User: The target is a CUB domain of the Drosophila melanogaster cubilin homolog.

Target sequence: CGGQFYNTEGIFSNPFYPNNVRNNSECQWIVRVPSNNVVFLTFEVFNLGSKTTCHTDYLQILEQDATGEEREMRRFCGEDNPKYYKSRRSQVLVRFHKTVNYDGIGWVIRFAGV

Starting minibinder: GAYSLAELRAIAREILRNEPDQASAERRLEEIARENPEMDSLARAYVLYLIEEYFEHGGDASFLN

Computed backbone of the complex, before any changes:
Amino acid sequence: CGGQFYNTEGIFSNPFYPNNVRNNSECQWIVRVPSNNVVFLTFEVFNLGSKTTCHTDYLQILEQDATGEEREMRRFCGEDNPKYYKSRRSQVLVRFHKTVNYDGIGWVIRFAGV
Amino acid sequence: GAYSLAELRAIAREILRNEPDQASAERRLEEIARENPEMDSLARAYVLYLIEEYFEHGGDASFLN
């Protein structure tokens, strides 16, 4: 599960949104915008359940550094909508981690190159 | 989108010229968004980002030019 985007803007969500499938899963989306831009993400929907489950049910934002190594930049969970994320580089990786016990409403990300 | 980045910066500058604090600036952004339905979620979030950066940097608007 996951995908790759090579666009100036777009939208994506957890699999089967707004439905919830009871499984353990880890999905990844790669968002690439033009090299003279960085990625701006907004969270139109964000609810990953109780903040007491943040160790298992969370959304990671990662970027590669100059050497190509992945760095976790943010980890979002719980019910508080993070509003936005502005990347440092022209590519971000978004990873969604959940377990069979995950009971969030889900998430919807809209992105653009800025 | 209906708005260019330059237009979004101009909106942020106008809000920040007229509002004394972050809470009032955010309320003004919500008013503008209600009055302008073509301002989508990305545009609103980007102006919010600019407002937050302004106050985080002690009221320095140089990055908006």

Model: All structures and binding effects here are computed predictions that only experiments could confirm.

User: The first step puts aspartate in place of the binder's Glu52, a helix 3 residue that lies against the target's Tyr84 and hydrogen-bonds to it. What happens?

Model: Predicted binding is stronger, and this design becomes the current lead. Asp52 keeps both interactions with Tyr84. Being a carbon shorter, it may hold its carboxylate in position with less loss of flexibility.

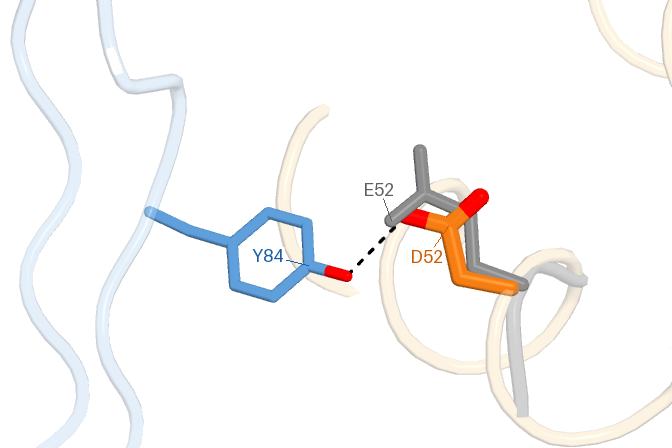
Aspartate in place of Glu52 beside Tyr84, with the old side chain gray, the new one orange and the target blue. In every panel, a dashed line is a polar contact in that particular model; some don't hold up in repeat predictions, and the text doesn't count them.

User: What about serine in place of that Asp52, the partner of the target's Tyr84?

Model: Binding is predicted to be far weaker, so aspartate stays. No reliable bound arrangement emerges. Serine can form hydrogen bonds, but probably lacks the reach or charge this spot needs.

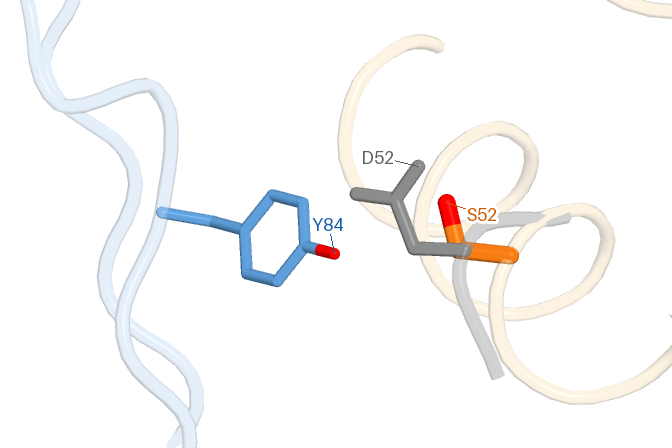
Serine in place of Asp52, with the target's Tyr84.

User: The binder's N-terminal glycine only grazes the target's Glu9. How does alanine in place of Gly1 fare?

Model: Predicted binding is about the same, and the mutation is not kept. Alanine makes no lasting contact with the target, so its methyl group seems to have nothing to contribute.

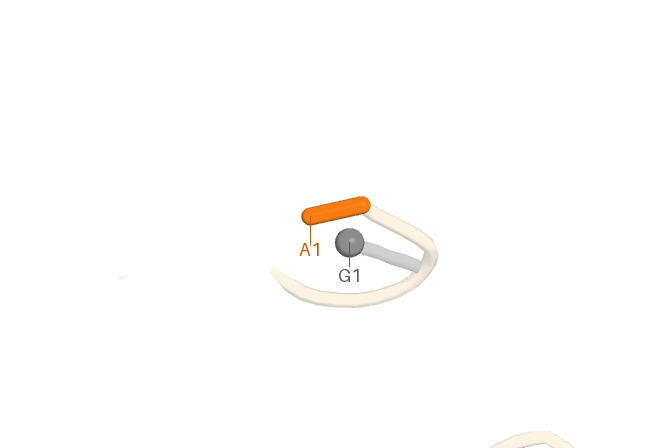
Alanine in place of Gly1, with no target residue near enough to show.

User: Suppose tyrosine goes in place of Asp52, which hydrogen-bonds to the target's Tyr84?

Model: That makes predicted binding much weaker, and the current lead stands. The complex cannot be modelled with confidence. Two tyrosines can stack in principle, but here the ring may fit poorly, and it removes the carboxylate.

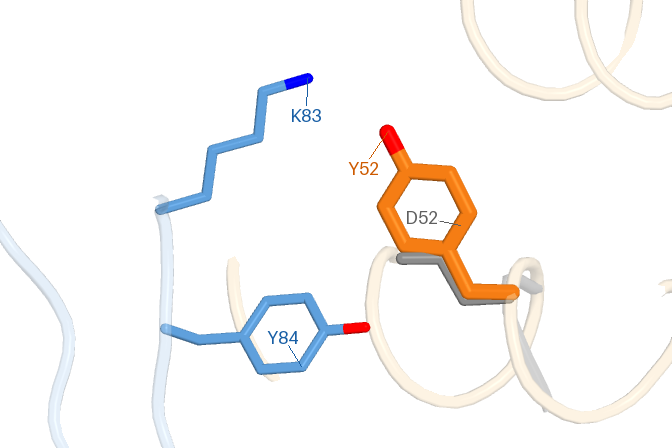
Tyrosine in place of Asp52, overlaid on the earlier design's pose near the target's Lys83 and Tyr84.

User: This step combines valine in place of Leu5, proline in place of Asp40 and glutamate in place of Ala45. Leu5, in helix 1, touches the target's Val114, and Ala45, in helix 3, touches its Phe40. Asp40 sits in a loop without a steady partner. What is the result?

Model: Together they give far weaker predicted binding, and none is kept. Val5 loses Val114, Pro40 has no stable contact, and Glu45 meets the target's Thr42 and Lys83 instead of Phe40. The binder's Leu42 picks up Phe40, while its Ser41 loses a hydrogen bond that the current lead makes to the target's Arg110. A larger, charged residue at 45 may shift the helix, but the effects of the three mutations cannot be separated.

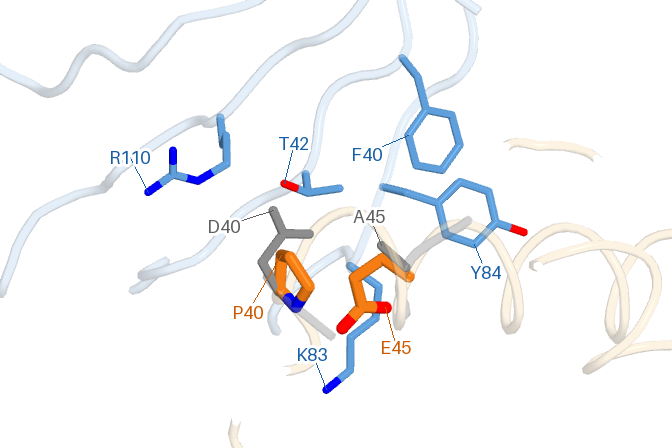
Glutamate in place of Ala45 and proline in place of Asp40, with the target's Phe40, Thr42, Lys83, Tyr84 and Arg110.

User: Leu48, in helix 3, rests against the target's Lys83 and Tyr84. What does tryptophan in place of Leu48 do?

Model: It leaves predicted binding essentially unchanged, so leucine remains. Trp48 touches Lys83 but no longer Tyr84. There appears to be room for a large ring, with no net benefit from its extra surface.

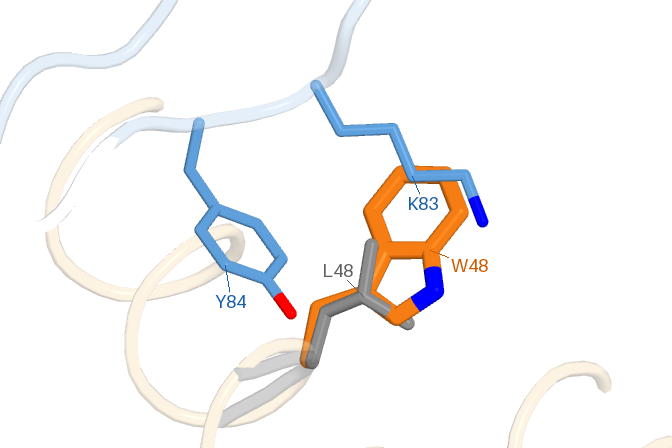
Tryptophan in place of Leu48, beside the target's Lys83 and Tyr84.

User: Its neighbor Tyr49 contacts the target's Phe40, Tyr84 and Lys86, and hydrogen-bonds to that lysine. What comes of leucine in place of Tyr49?

Model: Predicted binding is far weaker, and tyrosine is retained. The variant finds no convincing position on the target. Leucine has neither the broad ring nor the hydroxyl, so it probably cannot bridge those residues.

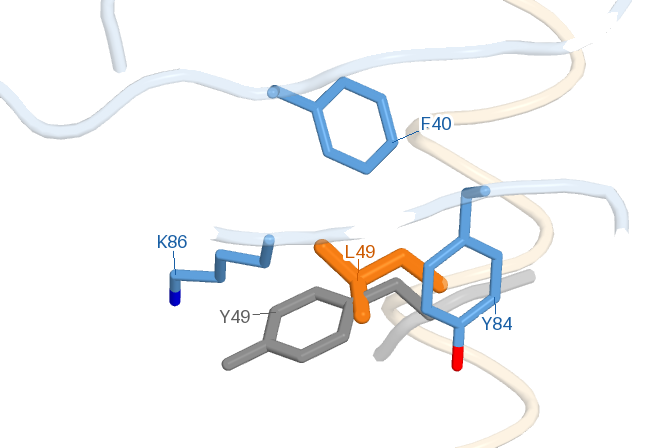
Leucine in place of Tyr49, with the target's Phe40, Tyr84 and Lys86.

User: Early in helix 3, the binder's Leu42 lies on the target's strand residues Thr42, Arg110, Phe111 and Ala112. How about isoleucine in place of Leu42?

Model: The prediction is stronger binding, and Ile42 joins Asp52 in the current lead. It keeps all those contacts and adds the target's Phe40. The two side chains are the same size, so branching nearer the backbone probably gives a better match to this surface.

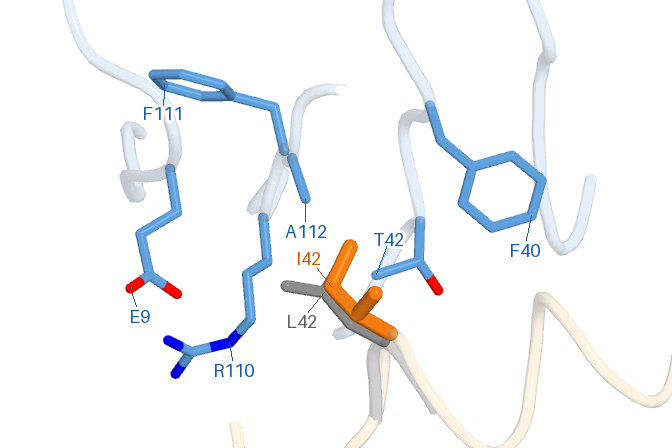
Isoleucine in place of Leu42, among the target's Phe40, Thr42, Arg110, Phe111 and Ala112.

User: And arginine in place of Leu48, where leucine touches the target's Lys83 and Tyr84?

Model: Modelled binding is weaker, so the mutation is dropped. Arg48 still touches Tyr84, and the binder's Ala45 gains the target's Thr42, but the new positive charge sits close to Lys83. Repulsion is a likely cause, since bulky, uncharged tryptophan is tolerated here.

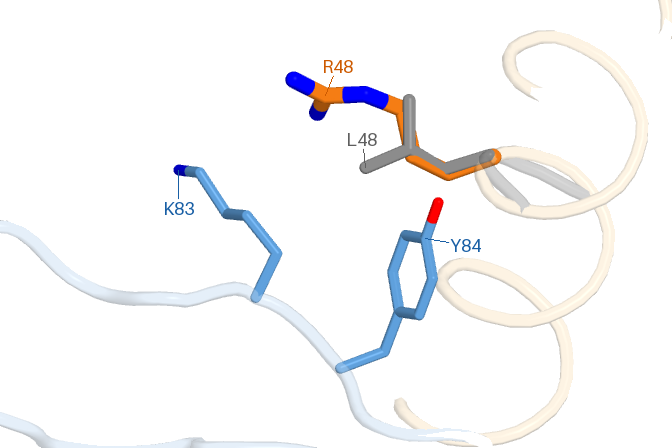
Arginine in place of Leu48, next to the target's Lys83 and Tyr84.

User: Ser41, in helix 3, nestles against the target's Glu44 and hydrogen-bonds to both Glu44 and Arg110. What follows from tyrosine in place of Ser41?

Model: Weaker binding is predicted, and serine stays. Tyr41 touches the target's Thr42, Phe43 and Glu44 and hydrogen-bonds to the Phe43 backbone, but serine's hydrogen bonds are gone. The binder's Ala45 also gains Thr42, while its Ile42 loses the target's Phe40. The new contacts apparently do not make up for what a small hydroxyl side chain provides.

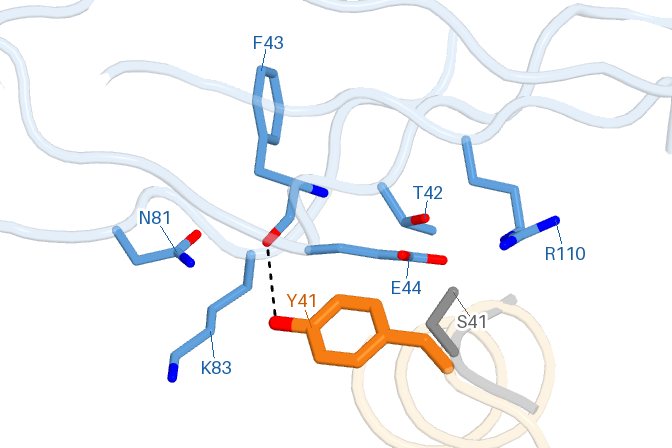
Tyrosine in place of Ser41, with target residues including Thr42, Phe43, Glu44 and Arg110.

User: Tyr46, in the same helix, covers the target's Phe40 and Val114. What is the effect of glutamine in place of Tyr46?

Model: Predicted binding becomes much weaker, leaving the current lead as it is. Glutamine still reaches both residues, but the binder's Leu5, Ser41 and Ile42 lose their packing against Val114, Glu44 and Phe40, respectively. The ring probably suits this hydrophobic patch better than a flexible amide, and may help seat the surrounding interface.

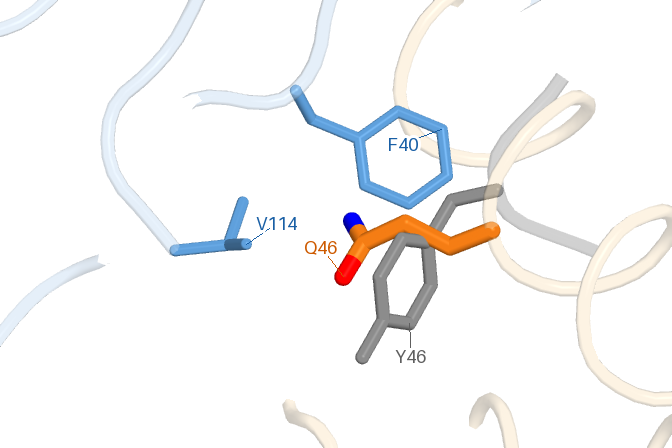
Glutamine in place of Tyr46, with the target's Phe40 and Val114.

User: Asn18, in helix 1, has no regular partner on the target. Does glutamine in place of Asn18 change anything?

Model: Computed binding holds about level, and asparagine is kept. Gln18 does not engage the target either, as expected for a similar amide away from the interface.

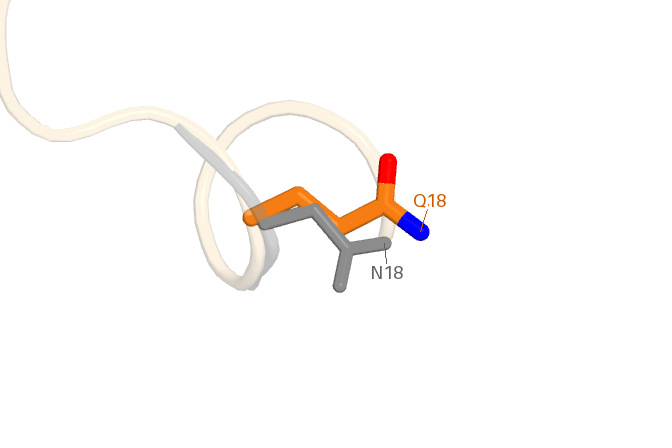
Glutamine in place of Asn18, with no target residue within drawing range.

User: Next come serine in place of Ala45, alanine in place of Glu56 and arginine in place of His57, all in helix 3. Ala45 touches the target's Phe40, and the other two have no consistent contact. How does the combination do?

Model: It yields stronger predicted binding, and all three mutations enter the current lead. Ser45 keeps Phe40 and adds a hydrogen bond to the target's Thr42, while Ala56 and Arg57 remain unengaged. That bond is a plausible contributor, but the other mutations alter charge and perhaps helix stability, so no single one can take the credit.

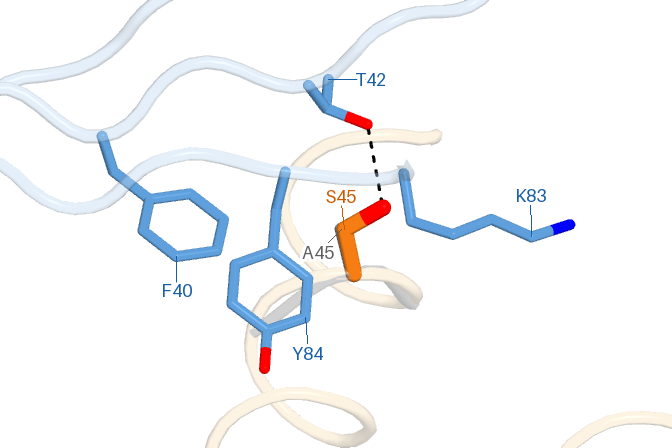
Serine in place of Ala45, with the target's Phe40, Thr42, Lys83 and Tyr84.

User: What about alanine in place of Ile42, asparagine in place of Tyr49 and tyrosine in place of Asp52? On the target, Ile42 covers Phe40, Thr42 and Arg110 through Ala112, Tyr49 spans Phe40, Tyr84 and Lys86, and Asp52 bonds to Tyr84.

Model: Predicted binding is far weaker, and the set is discarded. There is no dependable model of the complex. Losing so much hydrophobic surface probably hurts, though tyrosine at 52 is very damaging by itself in an earlier step, so the others' share is unknown.

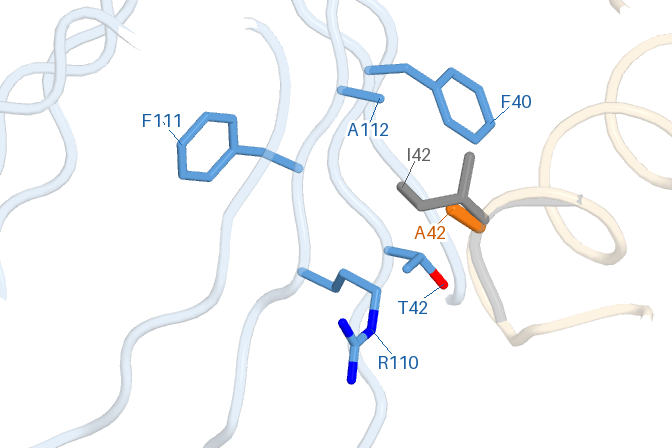
Alanine in place of Ile42, overlaid on the earlier design's pose with the target's Phe40, Thr42, Arg110, Phe111 and Ala112.

User: How does valine in place of Asp52 fare, at the contact with the target's Tyr84?

Model: Binding comes out far weaker in the prediction, so Asp52 remains. The binder's placement becomes uncertain. Valine is close to aspartate in size but its side chain cannot hydrogen-bond, which suggests that filling the space is not enough.

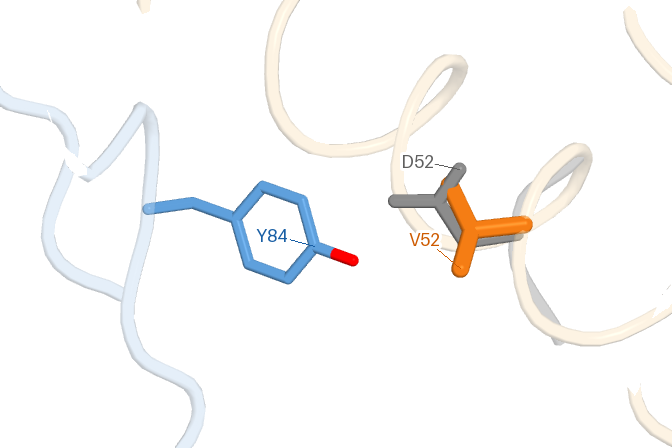
Valine in place of Asp52, superimposed on the earlier design's pose beside the target's Tyr84.

User: Another step has isoleucine in place of Ser41, arginine in place of Ile42 and phenylalanine in place of Asp52. Ser41 bonds to the target's Glu44 and Arg110, Ile42 sits on the patch around Phe111, and Asp52 bonds to Tyr84. What is predicted?

Model: Much weaker binding is predicted, and none of these carries forward. No trustworthy bound structure results. The mutations remove hydrogen-bonding groups at both ends of the contact surface and could put a positive charge near Arg110, any of which might contribute.

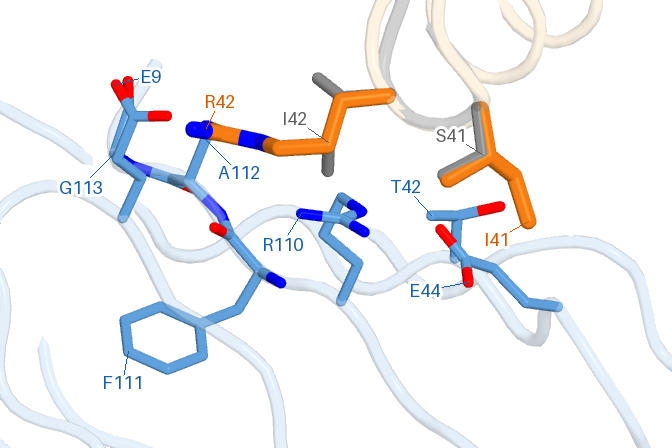
Arginine in place of Ile42 and isoleucine in place of Ser41, overlaid on the earlier design's pose with target residues including Thr42, Glu44, Arg110 and Phe111.

User: Consider phenylalanine in place of Leu48, phenylalanine in place of Tyr49 and glutamate in place of Asp52. All three existing residues touch the target's Tyr84, with Leu48 also on Lys83 and Tyr49 on Phe40 and Lys86. How does that turn out?

Model: The current lead stays, as predicted binding is far weaker. The variant has no well-defined binding position from which to read contacts. Phe49 lacks the hydroxyl for bonding to Lys86, and Glu52 reverses an earlier gain. Individually conservative changes may add up around Tyr84, but this step isolates none of them.

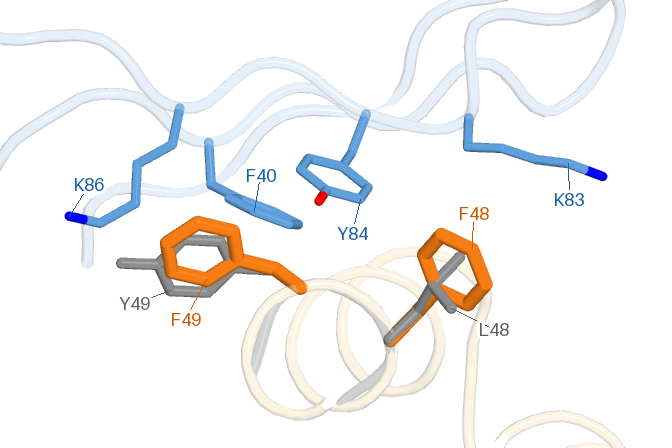
Phenylalanine in place of both Tyr49 and Leu48, set on the earlier design's pose with the target's Phe40, Lys83, Tyr84 and Lys86.

User: In helix 1, Leu5 leans on the target's Val114. What happens with arginine in place of Leu5?

Model: Predicted binding is weaker, so leucine is retained. Arg5 still touches Val114 and adds a hydrogen bond to the backbone of the target's Gly113, but the binder's Ile42 loses Phe40. The new bond may not repay a disturbed fit and the cost of bringing a charge to a hydrophobic patch.

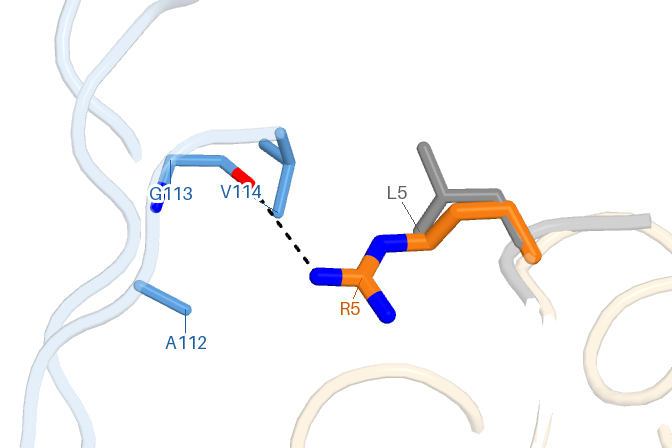
Arginine in place of Leu5, with the target's Ala112, Gly113 and Val114.

User: And serine in place of Gly1, which has no persistent target contact in the current lead?

Model: There is no appreciable change in predicted binding, and glycine stays. Serine finds no steady partner either. As with alanine, this suggests the terminus matters little.

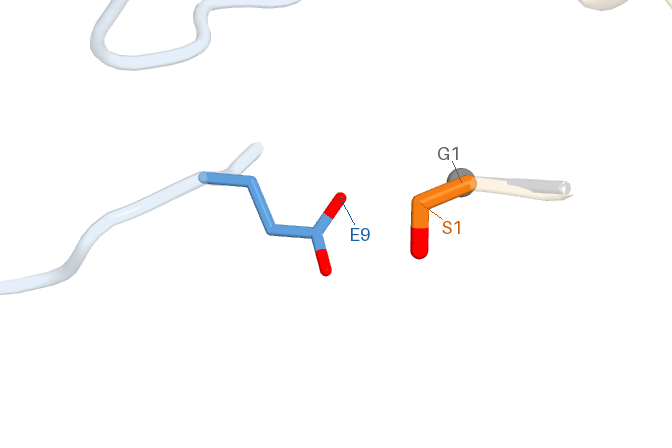
Serine in place of Gly1, with the target's Glu9.

User: Which design is best overall?

Model: It is the current lead, with isoleucine in place of Leu42, serine in place of Ala45, aspartate in place of Glu52, alanine in place of Glu56 and arginine in place of His57. Its predicted binding is far stronger than the starting design's, and its interface is modelled with confidence.

Final sequence: GAYSLAELRAIAREILRNEPDQASAERRLEEIARENPEMDSIARSYVLYLIDEYFARGGDASFLN

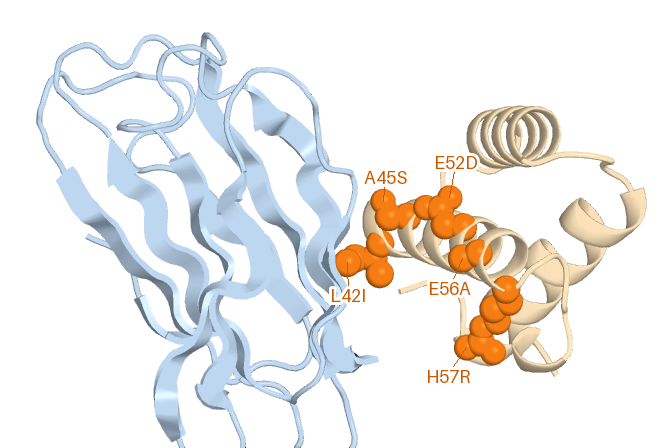
The whole final complex, with the target pale blue, the binder pale orange and side chains that differ from the start as orange spheres.

User: What does this target want from a binder?

Model: The predictions favor a helix laid against the target's strands, with a hydrophobic center and hydrogen bonds at either end. In the center, the binder's Ile42, Tyr46 and Tyr49 gather around the target's Phe40. Isoleucine is preferred to leucine at 42, Tyr46 joins Leu5 on the target's Val114, and Tyr49 extends to its Tyr84 and Lys86.

At the ends, they favor a small serine at binder position 41, bonding to the target's Glu44 and Arg110, and a short carboxylate at 52, bonding to Tyr84. Position 45 seems to suit a small residue, with serine able to reach the target's Thr42, although its benefit appears only alongside other mutations. Position 48 accepts leucine or tryptophan, both hydrophobic and uncharged.

The predictions argue against arginine at 5 or 48, a bulky ring at 41, giving up the aromatic rings at 46 or 49, and serine, valine or tyrosine at 52. Small changes at 1 and 18 offer little, and a new hydrogen bond brings no predicted gain in the steps where existing contacts are lost along the way.